How can an antibody grip a site where greasy side chains lie right beside charged ones? The target, a DUF2187 domain-containing protein from Vagococcus, offers strands bearing isoleucine and valine alongside glutamate and arginine, bordered by loops with polar residues. Covering hydrocarbon is generally favorable, but a charge taken out of water needs a new partner.

The target sequence: MIGVNKDNVELGEKYNCKTSLLEREFSGTIIAKYENTCIVELLSCAFEDSQKALEYNNRFVIGFNDLA

The starting antibody variable domains: VH: QVQLLESGGKLVKPGGSLRLSCAASGFTSPYYYMIWIRQAPGKGLEWISYISYNSNNIIYADSLMGRFTISRDNAKNSLYLQMNSLRTEDTAVYYCAREDHSEVGYIFIIIYLAHWGQGTLVTVSS VL: DIVMTQSPLSLPVTPGEPASISCRSSQSLDLFDGYYELEWYLQKPGQSPQLLIYLASNRFSGVPDRFSGSGSGTDFTLKISRVEAEDAGVYYCMQSLKMPYTFGGGTKVEIK

Here is the predicted structure of the unmutated complex.
Amino acid sequence: MIGVNKDNVELGEKYNCKTSLLEREFSGTIIAKYENTCIVELLSCAFEDSQKALEYNNRFVIGFNDLA
Amino acid sequence: QVQLLESGGKLVKPGGSLRLSCAASGFTSPYYYMIWIRQAPGKGLEWISYISYNSNNIIYADSLMGRFTISRDNAKNSLYLQMNSLRTEDTAVYYCAREDHSEVGYIFIIIYLAHWGQGTLVTVSS
Amino acid sequence: DIVMTQSPLSLPVTPGEPASISCRSSQSLDLFDGYYELEWYLQKPGQSPQLLIYLASNRFSGVPDRFSGSGSGTDFTLKISRVEAEDAGVYYCMQSLKMPYTFGGGTKVEIK
Repeated sequence: MIGVNKDNVELGEKYNCKTSLLEREFSGTIIAKYENTCIVELLSCAFEDSQKALEYNNRFVIGFNDLA
Repeated sequence: QVQLLESGGKLVKPGGSLRLSCAASGFTSPYYYMIWIRQAPGKGLEWISYISYNSNNIIYADSLMGRFTISRDNAKNSLYLQMNSLRTEDTAVYYCAREDHSEVGYIFIIIYLAHWGQGTLVTVSS
Repeated sequence: DIVMTQSPLSLPVTPGEPASISCRSSQSLDLFDGYYELEWYLQKPGQSPQLLIYLASNRFSGVPDRFSGSGSGTDFTLKISRVEAEDAGVYYCMQSLKMPYTFGGGTKVEIK
């Protein structure tokens, strides 16, 4: 299986995402790409993460290895 | 080359309505938040409204008291501000700006405003 | 809302001399590990604002190295090592850590 990387991630695509800034995985949309990371806007997250997500303006830097 | 161009500013009477437009060009994607900022004559900058790329997140400054509506049309690369119940205090140059973003430490989003339009003057006077 | 306070309000400067502008926030602007979401903008007469500094100390592309930003927590400074005539205008700090983004009241730099 080809791993997720800059070349096979497209803006507007939706992924499950992992970040150390939240307790659980969240679902989000790719809104920018960089060499090793992307910016993801949160679509949904676990209830316990809702306040933290708002503190980060519902946007997160996610490494390509943390997309699924 | 990213460019932003506001239009629609003119003289209106108190209580009137006006719609401002901001035409965007040179964007490589539609996934940018857009912002209206105003500046009353001789005064400082005031952030007034913010809209996400898909219009799902919209915030207004409390000072607007529900009189303004921000919207966007990504197919036309355009941002709008509908202004109702205008008051003399709304007299200002209105700027649109793009929220630029990047990352630091591979973890955190950094935000700054590198792209502004030239502004459009709204005058509210009897 | 995070309140941004600038001083001085007006700063007349002799060409070639240094200038220093202060900005204080009502809350810490700490984003992460010494990174602060504080920007500086210059609005020259008749123009829209232009970005000078982001993350408190990083010069934006094309900004001369006579401009430098510093500070931490709630206290930030913009310095111009040798003011030139083209530096005249109103300088604003802005915090972009939390919505709504808020600006300082501005510092008018005038060349004497």

Residues are numbered sequentially along each chain, not by an antibody convention. Every structure and binding outcome here comes from a model, and none is measured.

## Design 1: heavy-chain Y31→D

The starting antibody has no reliable placement on the target, so heavy-chain Y31 has no contacts we can name. Does Y31→D give the target a stronger partner?

No, the prediction is a weaker one. The placement stays uncertain, so contacts cannot explain why, and we keep the starting design.

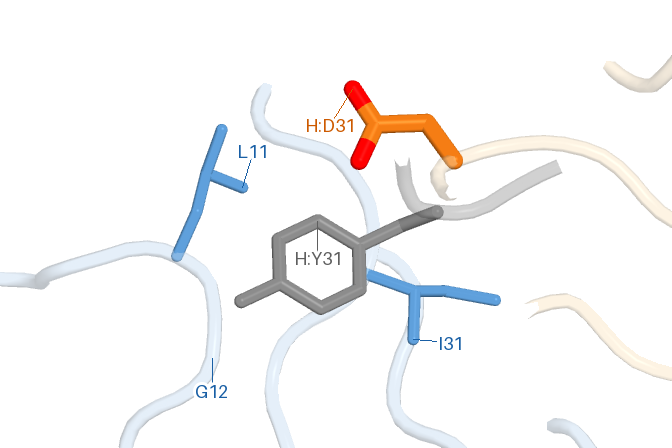
Heavy-chain Y31→D near target L11, G12 and I31, with the old side chain gray, the new one orange and target residues blue. Dashes in these pictures mark polar contacts in a single prediction; the text follows the consensus of the predictions, so the two can differ.

## Design 2: heavy-chain Y53→F/F108→A

One mutation removes a hydroxyl in CDR-H2 and the other a ring in CDR-H3, with neither old residue reliably placed against the target. Should the pair be avoided?

No, it boosts predicted binding and becomes the best design so far. The antibody now settles into place, with heavy-chain F53 against target T29, I31 and E41, and heavy-chain A108 grazing target V61. A greasier ring or relief from crowding could be responsible, but we cannot separate the two.

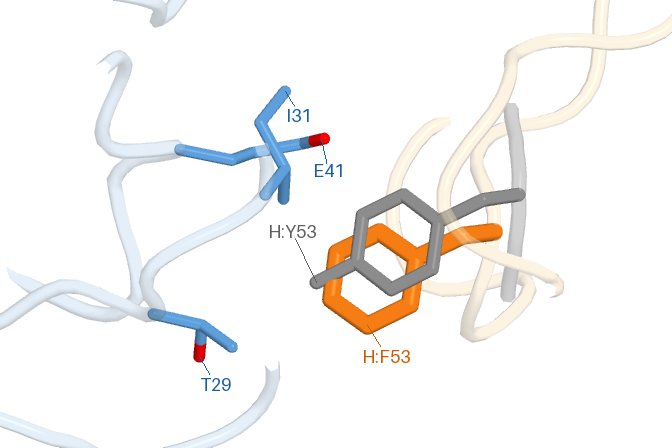
Heavy-chain Y53→F beside target T29, I31 and E41.

## Design 3: light-chain Y101→T

In CDR-L3, light-chain Y101 hydrogen-bonds to target R59. Is threonine here better, worse or the same for binding?

Worse, in the model, so tyrosine stays. Threonine finds no lasting contact, and the backbones of light-chain L97 and M99 lose their hydrogen bonds to target N57, although heavy-chain N57 gains contact with target N58. Threonine has a hydroxyl too, but probably lacks the reach.

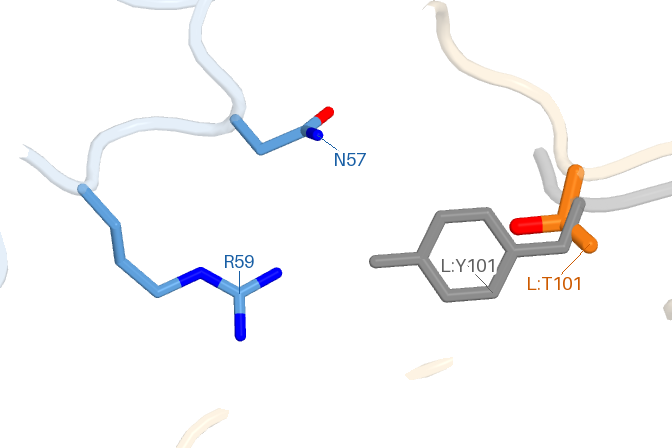
Light-chain Y101→T with target N57 and R59.

## Design 4: heavy-chain S29→T/Y31→L/E103→Y

In CDR-H1, heavy-chain S29 brushes target L11, and heavy-chain Y31 covers target L11, G12 and I31. In CDR-H3, heavy-chain E103 rests on target Y34. Do these three mutations make a stronger partner than the best design so far?

No, predicted binding weakens, and all three are dropped. The antibody no longer has a dependable placement. Losing the ring at heavy-chain position 31 may contribute, though any of the mutations could be responsible.

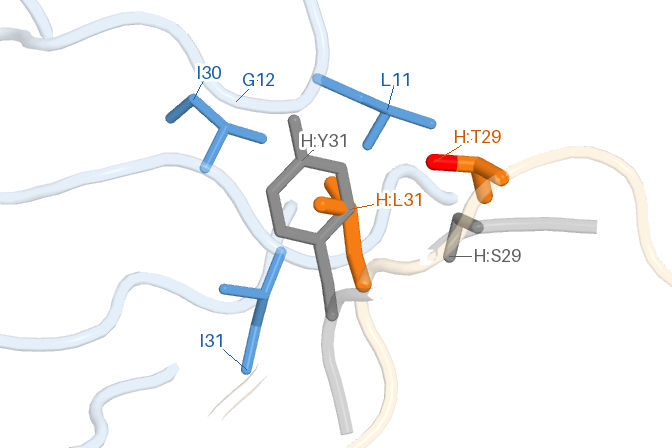
Heavy-chain S29→T/Y31→L near target L11, G12, I30 and I31.

## Design 5: light-chain K98→R

Light-chain K98, in CDR-L3, only skims target N57. Is a swap to arginine one to avoid?

No, modelled binding improves, and we carry it forward. Light-chain R98 lies against target E55, in a helix. Both side chains are positive, so arginine's longer reach and broad, flat tip probably suit this acidic neighbor better.

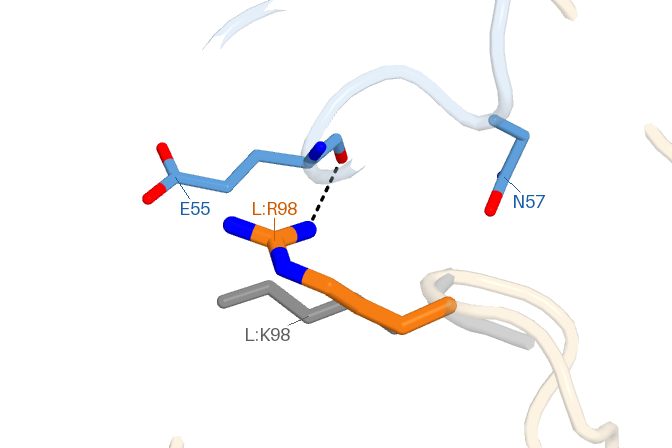
Light-chain K98→R beside target E55 and N57.

## Design 6: heavy-chain S29→A and light-chain Y101→Q

Heavy-chain S29 has a glancing contact with target L11, while light-chain Y101 hydrogen-bonds to target R59. Does replacing both leave binding better, worse or unchanged?

The prediction is worse, and neither is kept. Neither new residue holds on to the target. Light-chain L97 and M99 also lose their backbone bonds to target N57, and light-chain R98 leaves target E55. The resemblance to design 3 suggests that the tyrosine steadies this loop, though the alanine's effect is not isolated.

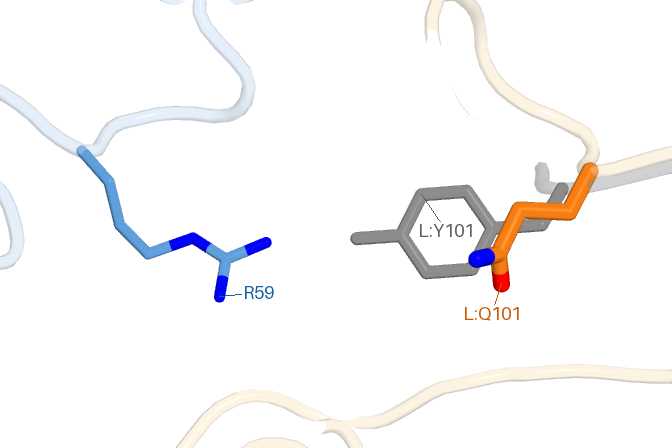
Light-chain Y101→Q with target R59.

## Design 7: heavy-chain E103→P

Heavy-chain E103 now touches target Y34 and V61. Would proline give the target a stronger partner?

No, a weaker one is predicted, so glutamate remains. Proline keeps the contact with target Y34 but loses V61, perhaps because its compact ring cannot span both in this arrangement.

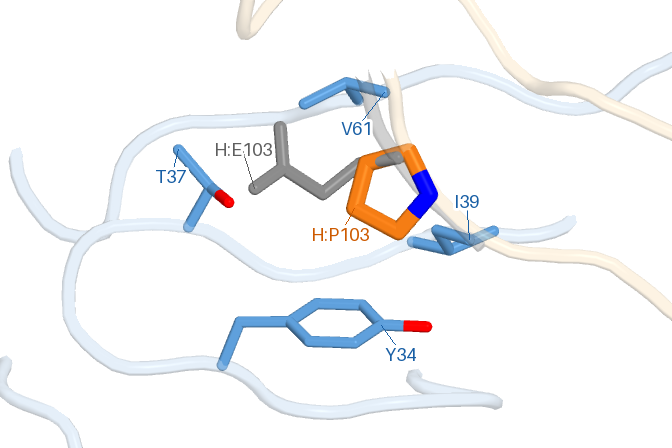
Heavy-chain E103→P among target Y34, T37, I39 and V61.

## Design 8: light-chain M99→Y

Light-chain M99 leans on target N57 and hydrogen-bonds to it through the backbone. Should tyrosine be avoided here?

Yes, computed binding drops sharply, and methionine stays. The tyrosine still touches target N57 and adds a hydrogen bond to target R59, while heavy-chain N57 gains one to target N58. However, light-chain positions 97 and 99 lose their backbone bonds to target N57, light-chain R98 leaves target E55, and light-chain Y101 loses its bond to target R59. The bulky ring seems to disturb a network worth more than the new bonds.

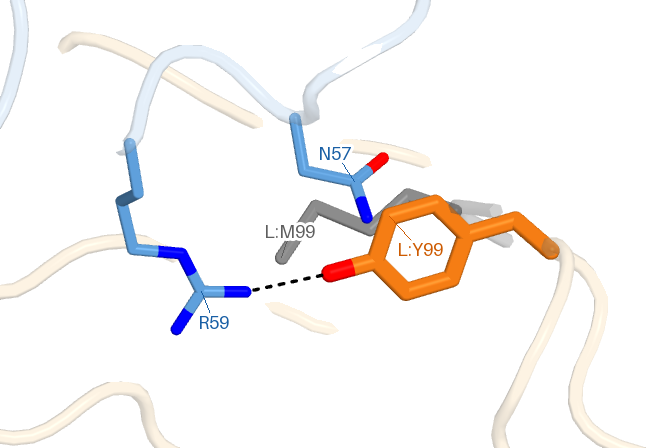
Light-chain M99→Y beside target N57 and R59.

## Design 9: heavy-chain Y32→S/I107→G and light-chain F32→I

Heavy-chain Y32 in CDR-H1 and light-chain F32 in CDR-L1 make no persistent target contact, and heavy-chain I107 in CDR-H3 just reaches target V61. Is shrinking all three better, worse or the same?

Far worse, by prediction, so none is kept. Their own contacts hardly change, but heavy-chain Y33 lets go of target E41, which bonds instead to heavy-chain S52 and the backbones of heavy-chain F53 and N54. That F53 also loses target I31. Residues with little direct contact may still hold the binding loops in shape.

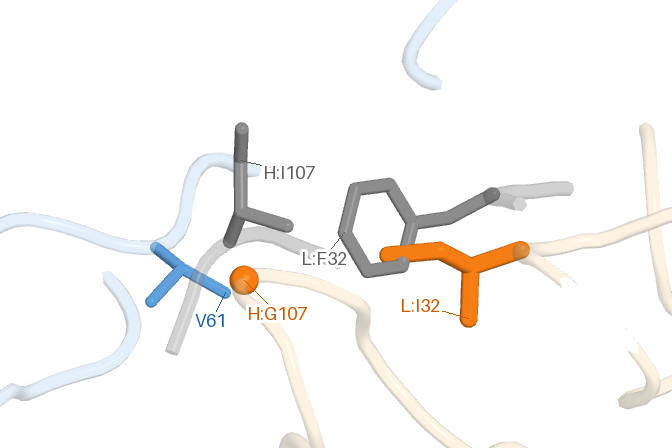
Heavy-chain I107→G and light-chain F32→I, shown with target V61.

## Design 10: heavy-chain Y31→F

Heavy-chain Y31 lies over target L11, G12 and I31. Does removing its hydroxyl produce a stronger partner?

No, the model finds a roughly equivalent one, and the best design so far stands. Phenylalanine covers the same residues, suggesting that the ring does the work on this nonpolar patch.

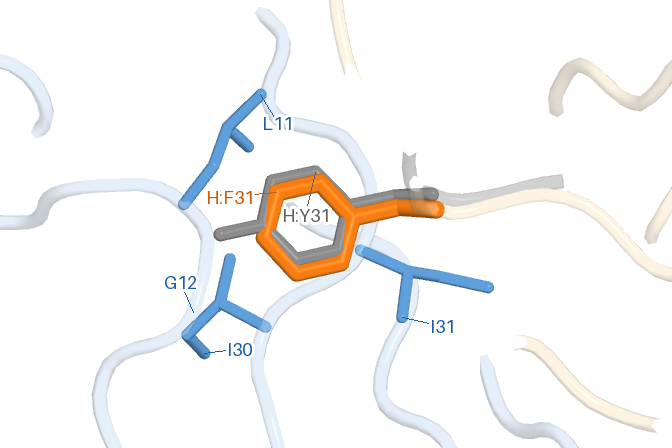
Heavy-chain Y31→F with target L11, G12, I30 and I31.

## Design 11: heavy-chain Y31→F/H101→L/I109→V

The same ring swap now comes with two CDR-H3 mutations. Heavy-chain H101 touches target I39, and heavy-chain I109 sits against target I39, R59, F60 and V61. Should we steer clear of this combination?

No, predicted binding rises, and all three carry forward. Heavy-chain F31 keeps the tyrosine's contacts, heavy-chain L101 reaches both target I31 and I39, and heavy-chain V109 gives up only target V61. Leucine plausibly suits two isoleucines better than polar histidine does, but it is not tested alone.

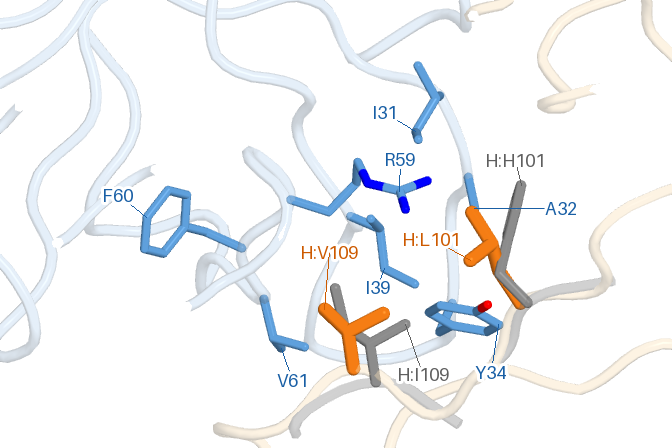
Heavy-chain H101→L/I109→V near target I31, I39, R59, F60 and V61.

## Design 12: heavy-chain F53→I/Y106→F/I111→E

Heavy-chain F53 meets target T29, I31 and E41. In CDR-H3, heavy-chain Y106 rests on target T37, and heavy-chain I111 grazes target N57 and R59. Is the triple mutant better, worse or the same?

Much worse in the prediction, so it is set aside. Heavy-chain E111 forms a salt bridge with target R59, which heavy-chain L101 now touches too, and heavy-chain F106 retains target T37. But heavy-chain I53 holds only target I31. Lost ring coverage, or the cost of burying another charge, may outweigh the salt bridge.

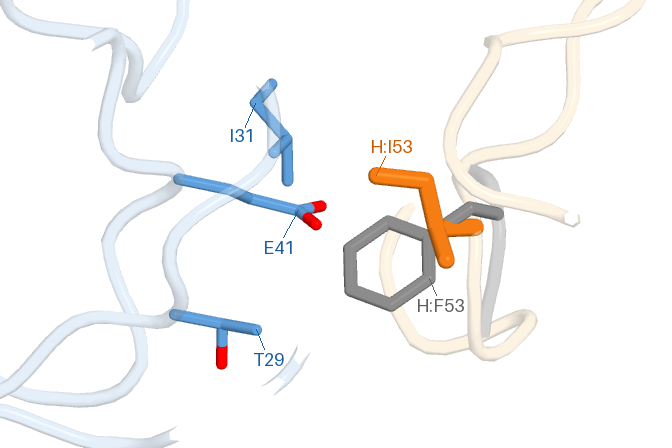
Heavy-chain F53→I beside target T29, I31 and E41.

## Design 13: heavy-chain I107→G

In the best design so far, heavy-chain I107 nestles against target L21. Does glycine make the antibody a stronger partner?

No, it is modelled as weaker, and isoleucine stays. Glycine makes a backbone-to-backbone hydrogen bond with target V61, and heavy-chain I111 settles on target N57. Yet the target L21 contact disappears, as does that between heavy-chain L101 and target I31. Less hydrophobic contact and a floppier loop are likely costs.

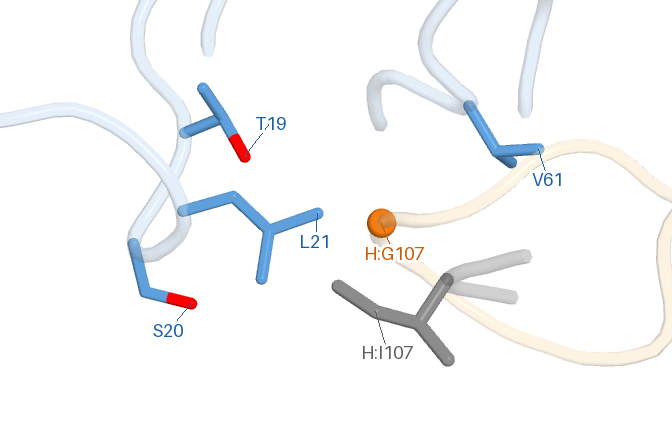
Heavy-chain I107→G with target T19, S20, L21 and V61.

## Design 14: heavy-chain Y33→G

Heavy-chain Y33, in CDR-H1, hydrogen-bonds to target E41 and presses against both E41 and R59. Should cutting it back to glycine be avoided?

No, it strengthens predicted binding and is kept. Glycine has no stable contact, and heavy-chain F53 loses touch with target E41. However, heavy-chain Y50 in CDR-H2 now hydrogen-bonds to target E41 and R59 and lies along the arginine. Removing one tyrosine apparently lets another serve both charges.

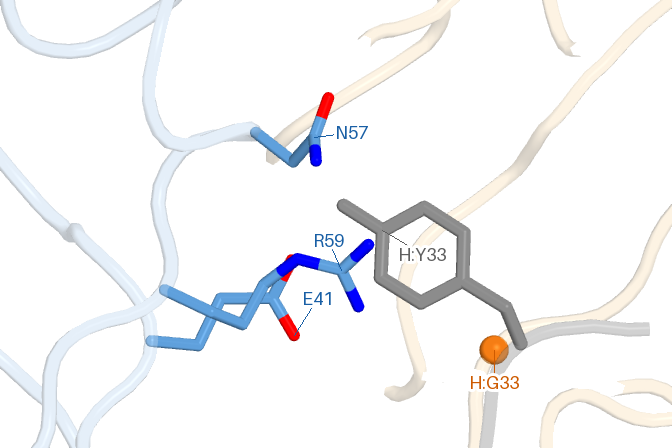
Heavy-chain Y33→G near target E41, N57 and R59.

## Design 15: heavy-chain E103→P revisited

Heavy-chain E103 still touches target Y34 and V61, but the antibody around it has changed. Is proline now better, worse or the same?

About the same, the model says, so glutamate is retained. This time proline keeps both contacts, and heavy-chain I107 gains contact with target L21. The contrast with design 7 suggests that proline's cost depends on how its surroundings position the loop.

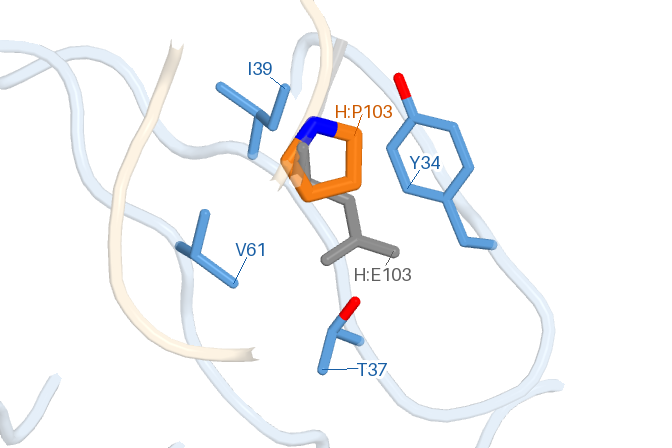
Heavy-chain E103→P with target Y34, T37, I39 and V61.

## Design 16: heavy-chain F53→L

Heavy-chain F53 covers target T29 and I31. Would leucine, also hydrophobic, give the target a stronger partner?

No, a far weaker one is predicted, and phenylalanine stays. Leucine merely brushes target I31 and E41. Heavy-chain N56 loses its bond to the target L43 backbone, and close contact is lost between heavy-chain Y50 and target R59, and between light-chain M99 and target N57. A new backbone bond from heavy-chain L101 to target Y34 and contact between heavy-chain I107 and target L21 do not compensate. The broad ring probably helps seat the wider interface.

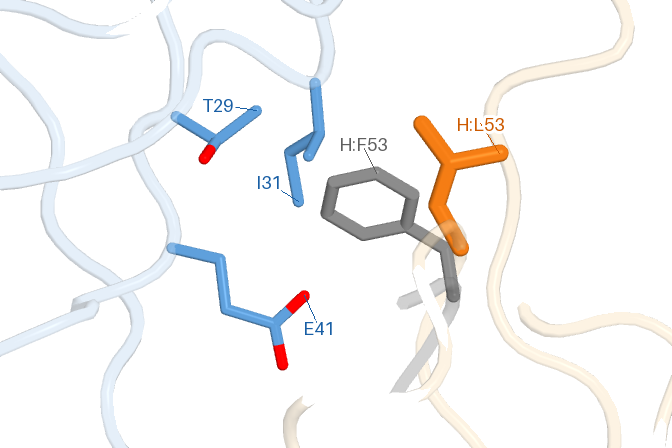
Heavy-chain F53→L beside target T29, I31 and E41.

## Design 17: heavy-chain S52→N/N57→Q and light-chain M99→Y

In CDR-H2, heavy-chain S52 skims target E41, while heavy-chain N57 hydrogen-bonds to target E41, N58 and the L42 backbone. Light-chain M99 holds target N57. Should these three enlargements be avoided?

Yes, predicted binding falls, and none is adopted. Heavy-chain N52 bonds to target E41 and light-chain Y99 to target R59, with heavy-chain F53 and L101 also gaining contact with those respective residues. But heavy-chain Q57 loses the asparagine's bonds, heavy-chain Y50 its bond to target E41, and heavy-chain N56 its bond to the target L42 backbone. New bonds again seem to displace a better network, though the blame cannot be divided.

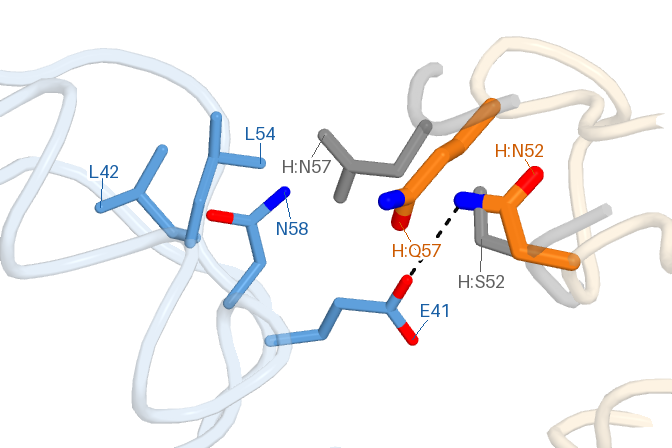
Heavy-chain S52→N/N57→Q among target E41, L42, L54 and N58.

## What does this target want?

The overall best is design 14, which has a confidently modelled interface and is predicted to bind far better than the start. It carries heavy-chain Y31→F/Y33→G/Y53→F/H101→L/F108→A/I109→V and light-chain K98→R.

Its sequences: VH: QVQLLESGGKLVKPGGSLRLSCAASGFTSPFYGMIWIRQAPGKGLEWISYISFNSNNIIYADSLMGRFTISRDNAKNSLYLQMNSLRTEDTAVYYCAREDLSEVGYIAVIIYLAHWGQGTLVTVSS VL: DIVMTQSPLSLPVTPGEPASISCRSSQSLDLFDGYYELEWYLQKPGQSPQLLIYLASNRFSGVPDRFSGSGSGTDFTLKISRVEAEDAGVYYCMQSLRMPYTFGGGTKVEIK

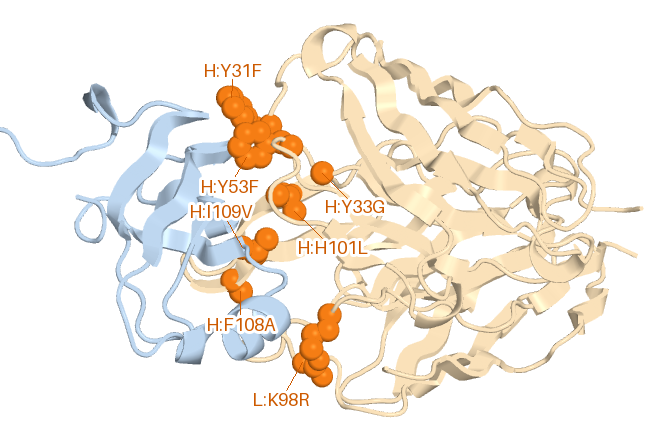
The whole final complex, with the target pale blue, the antibody pale orange and side chains that differ from the start as orange spheres.

On the target's nonpolar surface, the predictions favor aromatic rings at heavy-chain 31, over target L11, G12 and I31, and at heavy-chain 53, over target T29 and I31. Tyrosine or phenylalanine serves at the first, and phenylalanine at the second. Aliphatic heavy-chain L101 and V109 cover target I39, while heavy-chain E103 and Y106 meet target Y34 and T37 respectively.

Around target E41 and R59, they favor well-placed polar partners. Heavy-chain Y50 bonds to both when heavy-chain 33 is glycine, heavy-chain E99 forms a salt bridge with target R59, and light-chain Y101 bonds to that same arginine. Heavy-chain N56 and N57 engage the nearby target backbone. The light-chain backbone at 97 and 99 holds target N57, with light-chain R98 against target E55.

The predictions argue against an aliphatic residue at heavy-chain 53, glycine at heavy-chain 107, tyrosine at light-chain 99 and smaller polar residues at light-chain 101. They favor judging each new hydrogen bond or salt bridge by what the rest of the interface gives up to make it.